Q: The target is 4-carboxymuconolactone decarboxylase: MSDKSRYEIGMEVRRAVLGDAHVDRAEAAKNPLDAPFQSLITEAAWGTVWASDAISRRERSMLTLALLAATGNFDEIPMHVRACVNTGASKTDVMEVFQHVAIYAGVPRANHAIKLAKATFAEMEARS

The starting minibinder is: GLSEETIAELTRVFEQILAQEEADEAAGADDFGLSEEERQEELFEIMVIVGEQIVGDELDAADGEEYAAIRDFIKRLARSEVSDFFRRRR

Here is the predicted structure of the unmutated complex.
Amino acid sequence: MSDKSRYEIGMEVRRAVLGDAHVDRAEAAKNPLDAPFQSLITEAAWGTVWASDAISRRERSMLTLALLAATGNFDEIPMHVRACVNTGASKTDVMEVFQHVAIYAGVPRANHAIKLAKATFAEMEARS
Amino acid sequence: GLSEETIAELTRVFEQILAQEEADEAAGADDFGLSEEERQEELFEIMVIVGEQIVGDELDAADGEEYAAIRDFIKRLARSEVSDFFRRRR
């Protein structure tokens, strides 16, 4: 019987969602001071929450973007917009998410998130 | 520092962000009560966030001094682009 650790599962899911290049850079830049926190996040966020198939990865991307916008964590939005290529959330899905945010969390932060998403789409197209 | 190619990419992307802002304005997009100063700061922050993504590899490789220099360059470029955009529209 092959048993992957929660950490191994988490790393596989993290790579599938964020992309190998992103994860390789993050792993190369790891700092011993925050390594225990990084392991916790890998196991909990990726190895437990994102690893569950109770909802699709597309749905998880949409939930994540809504929460990031609603809480004002704008620095994290571009990474999760890029992740949509891997999780299957479309540009239309992303815009629907931010319409929902506008209604329940506030129009200004939704508008800011929309501008970040558009800028990220433009950056992705320039690099492709 | 940053390569000429990377600087050109930064400039092109920043210009695309401003072009989208101009297009949204022409289409009647709501500013949601933001002052001009608040709009400038919003665009500046968007540009800094996106610009730091573009130079992510260089930032990850940089030591403390070079790291700060790259970030300062991004901020200065973004500030200049935003200021020029609003000045041209008077």

All structures, and all verdicts on whether binding rises, falls or holds, are computed rather than measured.

Do I46T and Q53T, in the binder's second helix, make it a weaker binder? The start has no reliable pose on the target, so the original contacts are unknown.

A: Yes, it is predicted to be weaker. This variant cannot be placed reliably either, so contacts offer no explanation. The start remains the parent, the design that receives the next substitutions.

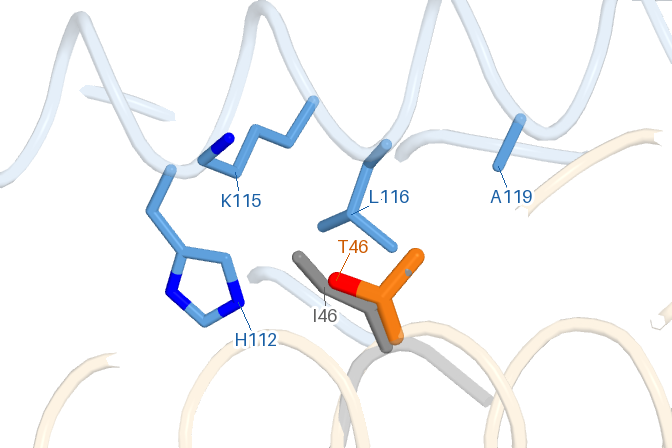
I46T near target H112, K115, L116 and A119, with the old side chain gray, the new one orange and target residues blue. Throughout, dashed lines are the polar contacts of just the one model drawn; some don't hold up in repeat predictions, and the text doesn't count them.

Q: Do F32L, in a binder loop, and I46Y strengthen its hold? Again, the old contacts are unknown.

A: No, predicted binding gets weaker. The pose remains uncertain, and neither substitution can be blamed individually.

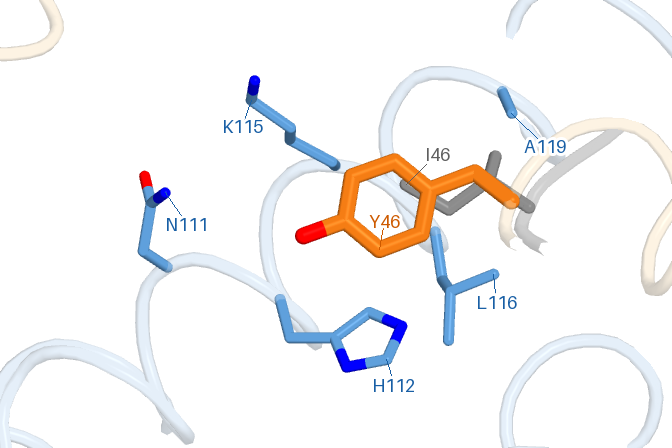
I46Y with target N111, H112, K115, L116 and A119.

Q: Tell me whether G56R and D60A, at second-helix positions with no known contacts, leave binding better or worse than the parent's.

A: Better, by prediction, and a credible pose emerges. Binder R56 forms a salt bridge with target E123 and lies against target R25, despite the nearby positive charges of that arginine and target R82. Binder A60 makes no consistent contact. The salt bridge may anchor the helix, though the two substitutions are not separated. Both are carried forward.

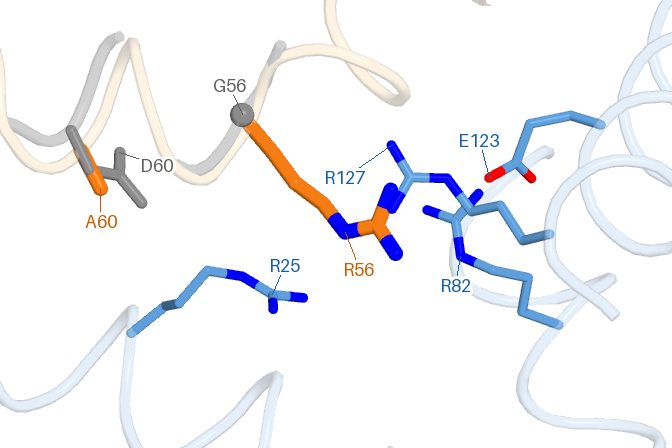
G56R and D60A with target R25, R82, E123 and R127.

Q: In the binder's first helix, E21 forms a salt bridge with target K115. Does E21Y affect binding?

A: It seems to: modelled binding weakens. The pose becomes uncertain, plausibly because a neutral tyrosine cannot replace the charge pairing with lysine. E21 stays.

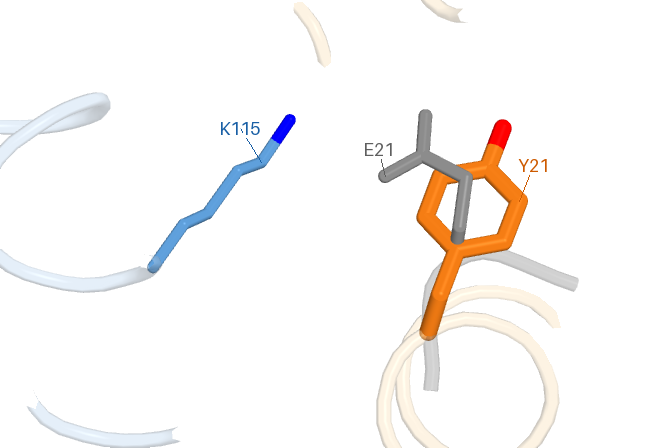
E21Y with target K115.

Q: Binder I46 nestles against target H112, K115 and L116. Will the target be bound less tightly after I46Q?

A: Yes, far less tightly in the prediction, and no dependable pose remains. Glutamine probably puts a polar amide where leucine and the hydrocarbon stem of lysine favor a nonpolar partner.

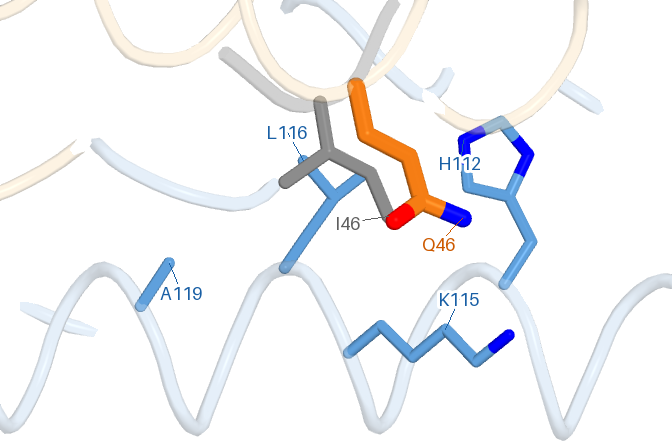
I46Q with target H112, K115, L116 and A119.

Q: In the binder's second helix, I49 rests on target F74, P78 and L116, while V50 grazes target L116, A119 and E123. How do I49V and V50A alter the interaction?

A: They leave the computed interaction about the same, so the parent stays. V49 retains only P78, and A50 brushes A119 and E123. Binder Q53 shifts from target P78 to E123, and binder E45 loses its packing with target H112. Meanwhile, binder E58 gains a salt bridge to target R127, and binder E9 no longer sits near the like charge of E123. These adjustments may offset the lost packing.

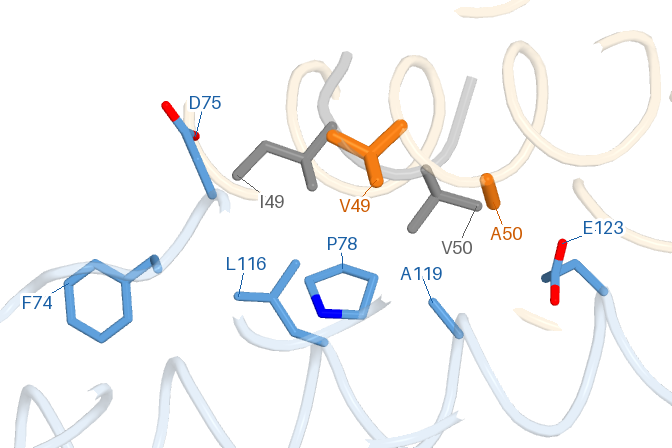
I49V and V50A with target F74, D75, P78, L116, A119 and E123.

Q: Binder Q20, in the first helix, leans on target K118, and binder E45, in the second, on target H112. Do Q20F and E45H make a weaker binder?

A: No, predicted binding is essentially unchanged. F20 reaches target A122 as well as K118, while H45 only skims H112. A gain and a loss may cancel, or neither may matter much. Neither substitution is kept.

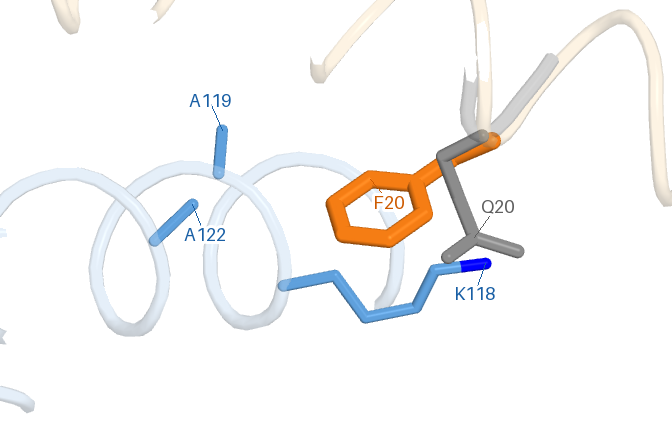
Q20F with target K118, A119 and A122.

Q: Binder I54, in the second helix, contacts target E123 and makes a backbone hydrogen bond to target R127. Does I54Q, together with I46Q at the target's H112, K115 and L116 patch, strengthen the hold?

A: No, binding is predicted to get much weaker, with no trustworthy pose. I46Q alone already causes a large drop, so this says little about position 54.

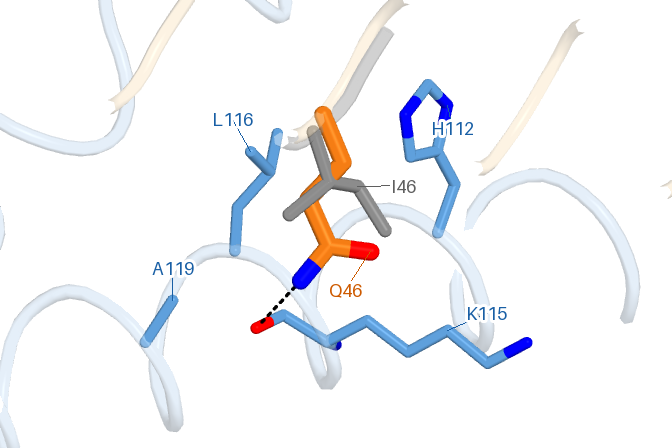
I46Q with target H112, K115, L116 and A119.

Q: Binder V50 has only glancing contact with target L116, A119 and E123. Does V50R leave binding better or worse than the parent's?

A: Far worse in the model, and the binder can no longer be placed with confidence. Since alanine is tolerated here alongside I49V, the likely problem is fitting a long, charged side chain into a tight space. Light contact need not mean spare room.

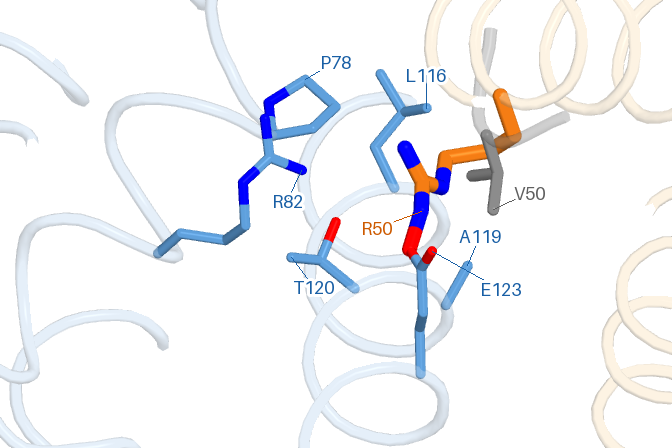
V50R with target P78, R82, L116, A119, T120 and E123.

Q: Tell me whether Q20N, which shortens the binder side chain resting on target K118, affects binding.

A: It seems to: predicted binding improves, and Q20N joins the parent. N20 only brushes target K118 and A119, and binder E45 loses its packing against target H112. These lighter contacts do not explain the gain.

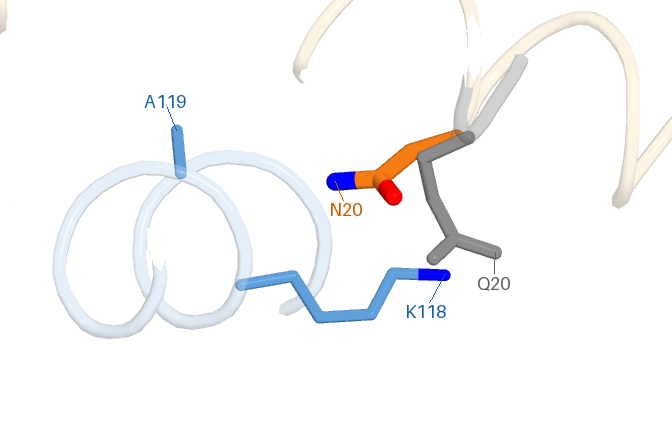
Q20N with target K118 and A119.

Q: Binder E9, in the first helix, forms a salt bridge with target R127. Will the target be bound less tightly after E9L?

A: No, it is expected to be bound far more tightly, and E9L is carried forward. L9 lies against R127. Binder V50 and R56 also settle onto target A119 and R82, respectively, while binder E42 loses packing with target K115. Arginine has a hydrocarbon stem as well as a charged tip, and covering it with leucine may be worth more than a salt bridge that competes with water.

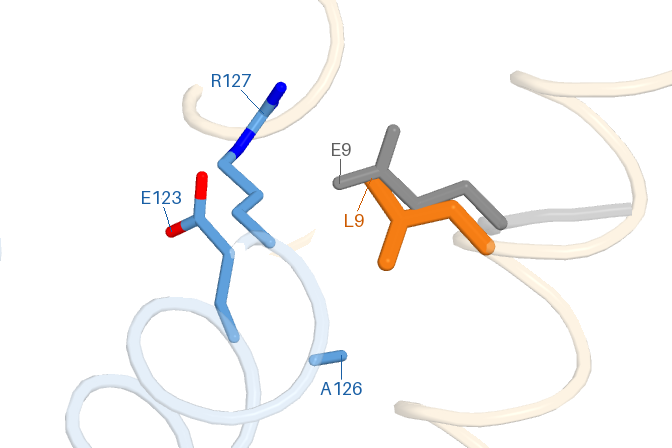
E9L with target E123, A126 and R127.

Q: The binder's loop residue F32 covers target V107, P108 and N111. State how F32L alone alters the interaction.

A: It leaves the predicted interaction roughly unaltered, and F32 stays. L32 keeps only V107, while binder E42 regains its packing with target K115. A smaller hydrophobic residue apparently suffices. That hints that I46Y is the harmful half of the earlier pair, although the parent differs.

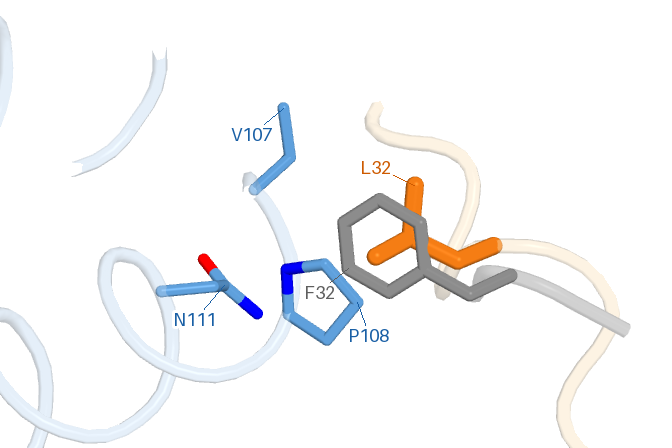
F32L with target V107, P108 and N111.

Q: Binder D57, in the second helix, has a salt bridge to target R25. Does D57T make a weaker binder?

A: No, computed binding is about the same. T57 hydrogen-bonds to R25, suggesting that a neutral polar partner can stand in for the charge. The parent keeps D57.

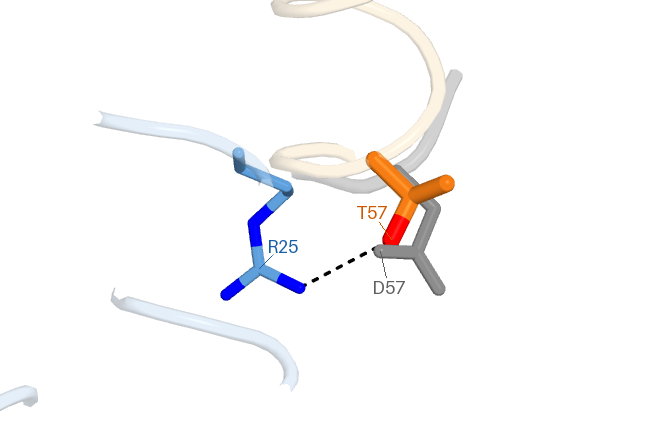
D57T with target R25.

Q: Binder E45 now only grazes target H112. Does E45L strengthen the hold?

A: No, modelled binding stays roughly where it is, and E45 remains. L45 finds no lasting contact with the target, so its hydrophobic surface probably goes unused.

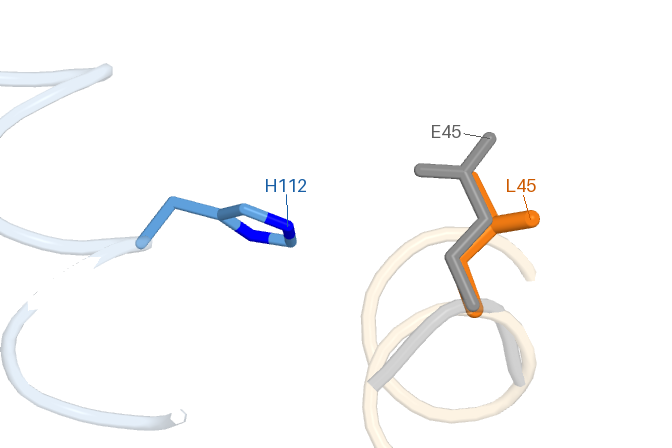
E45L with target H112.

Q: Binder I46 still sits against target H112, K115 and L116. Does I46S leave binding better or worse than the parent's?

A: Worse, according to the prediction. S46 hydrogen-bonds to H112 and touches L116, but gives up K115. Binder E42 loses its hydrogen bond to H112 and binder F32 loses target P108, though binder Q53 gains packing with target R82. The new polar contact seemingly cannot replace isoleucine's nonpolar bulk.

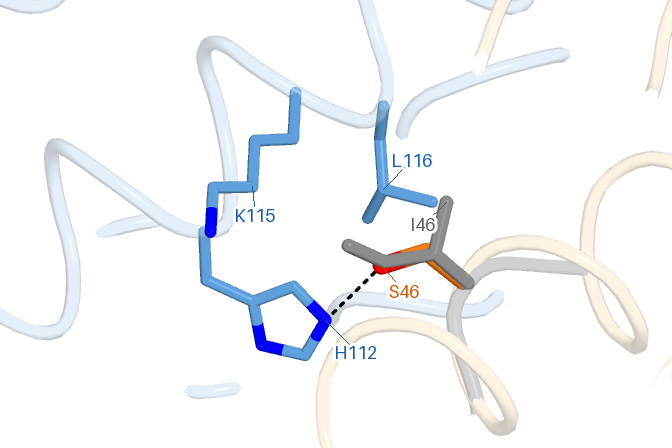
I46S with target H112, K115 and L116.

Q: Binder F32 contacts target V107, P108 and N111. Binder R56 pairs with target E123 and lies against target R25 and R82, close to their like charges and that of R127. Do F32S and R56Y affect binding?

A: They seem to: predicted binding weakens. S32 has no stable target contact, and Y56 keeps R25 but lacks the salt bridge. Packing is also lost between binder V50 and target A119 and between binder A60 and R25, while binder E42 and D57 gain it with target K115 and R25, respectively. Losing either the loop contacts or the salt bridge could account for the decline. Neither substitution is kept.

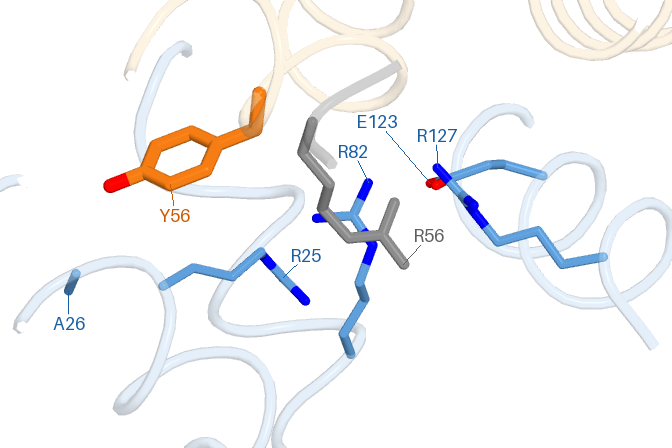
R56Y with target R25, A26, R82, E123 and R127.

Q: Which design ranks best overall?

A: The one carrying E9L, Q20N, G56R and D60A, which has a confidently modelled interface and is predicted to bind far better than the start. Its sequence is: GLSEETIALLTRVFEQILANEEADEAAGADDFGLSEEERQEELFEIMVIVGEQIVRDELAAADGEEYAAIRDFIKRLARSEVSDFFRRRR

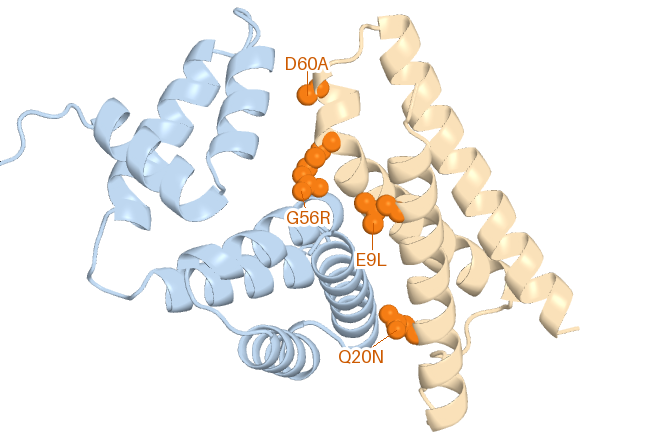
The whole final complex, with the target pale blue, the binder pale orange and side chains that differ from the start as orange spheres.

Q: What does this target want from a binder?

A: The predictions favor a nonpolar center on the binder's second helix: I46 against target H112, K115 and L116, I49 against target F74, P78 and L116, and a small residue at 50 facing target A119. They also favor leucine over glutamate at binder position 9, beside target R127, and asparagine over glutamine at 20. Either phenylalanine or leucine serves at loop position 32, against target V107.

Around that center, they favor complementary polar partners: binder E21 for target K115, aspartate or threonine at binder position 57 for target R25, and binder R56, introduced together with A60, for target E123. They argue against polar replacements at binder position 46, arginine at 50, tyrosine at 21, and giving up the hydrophobic loop contact and the R56 salt bridge together.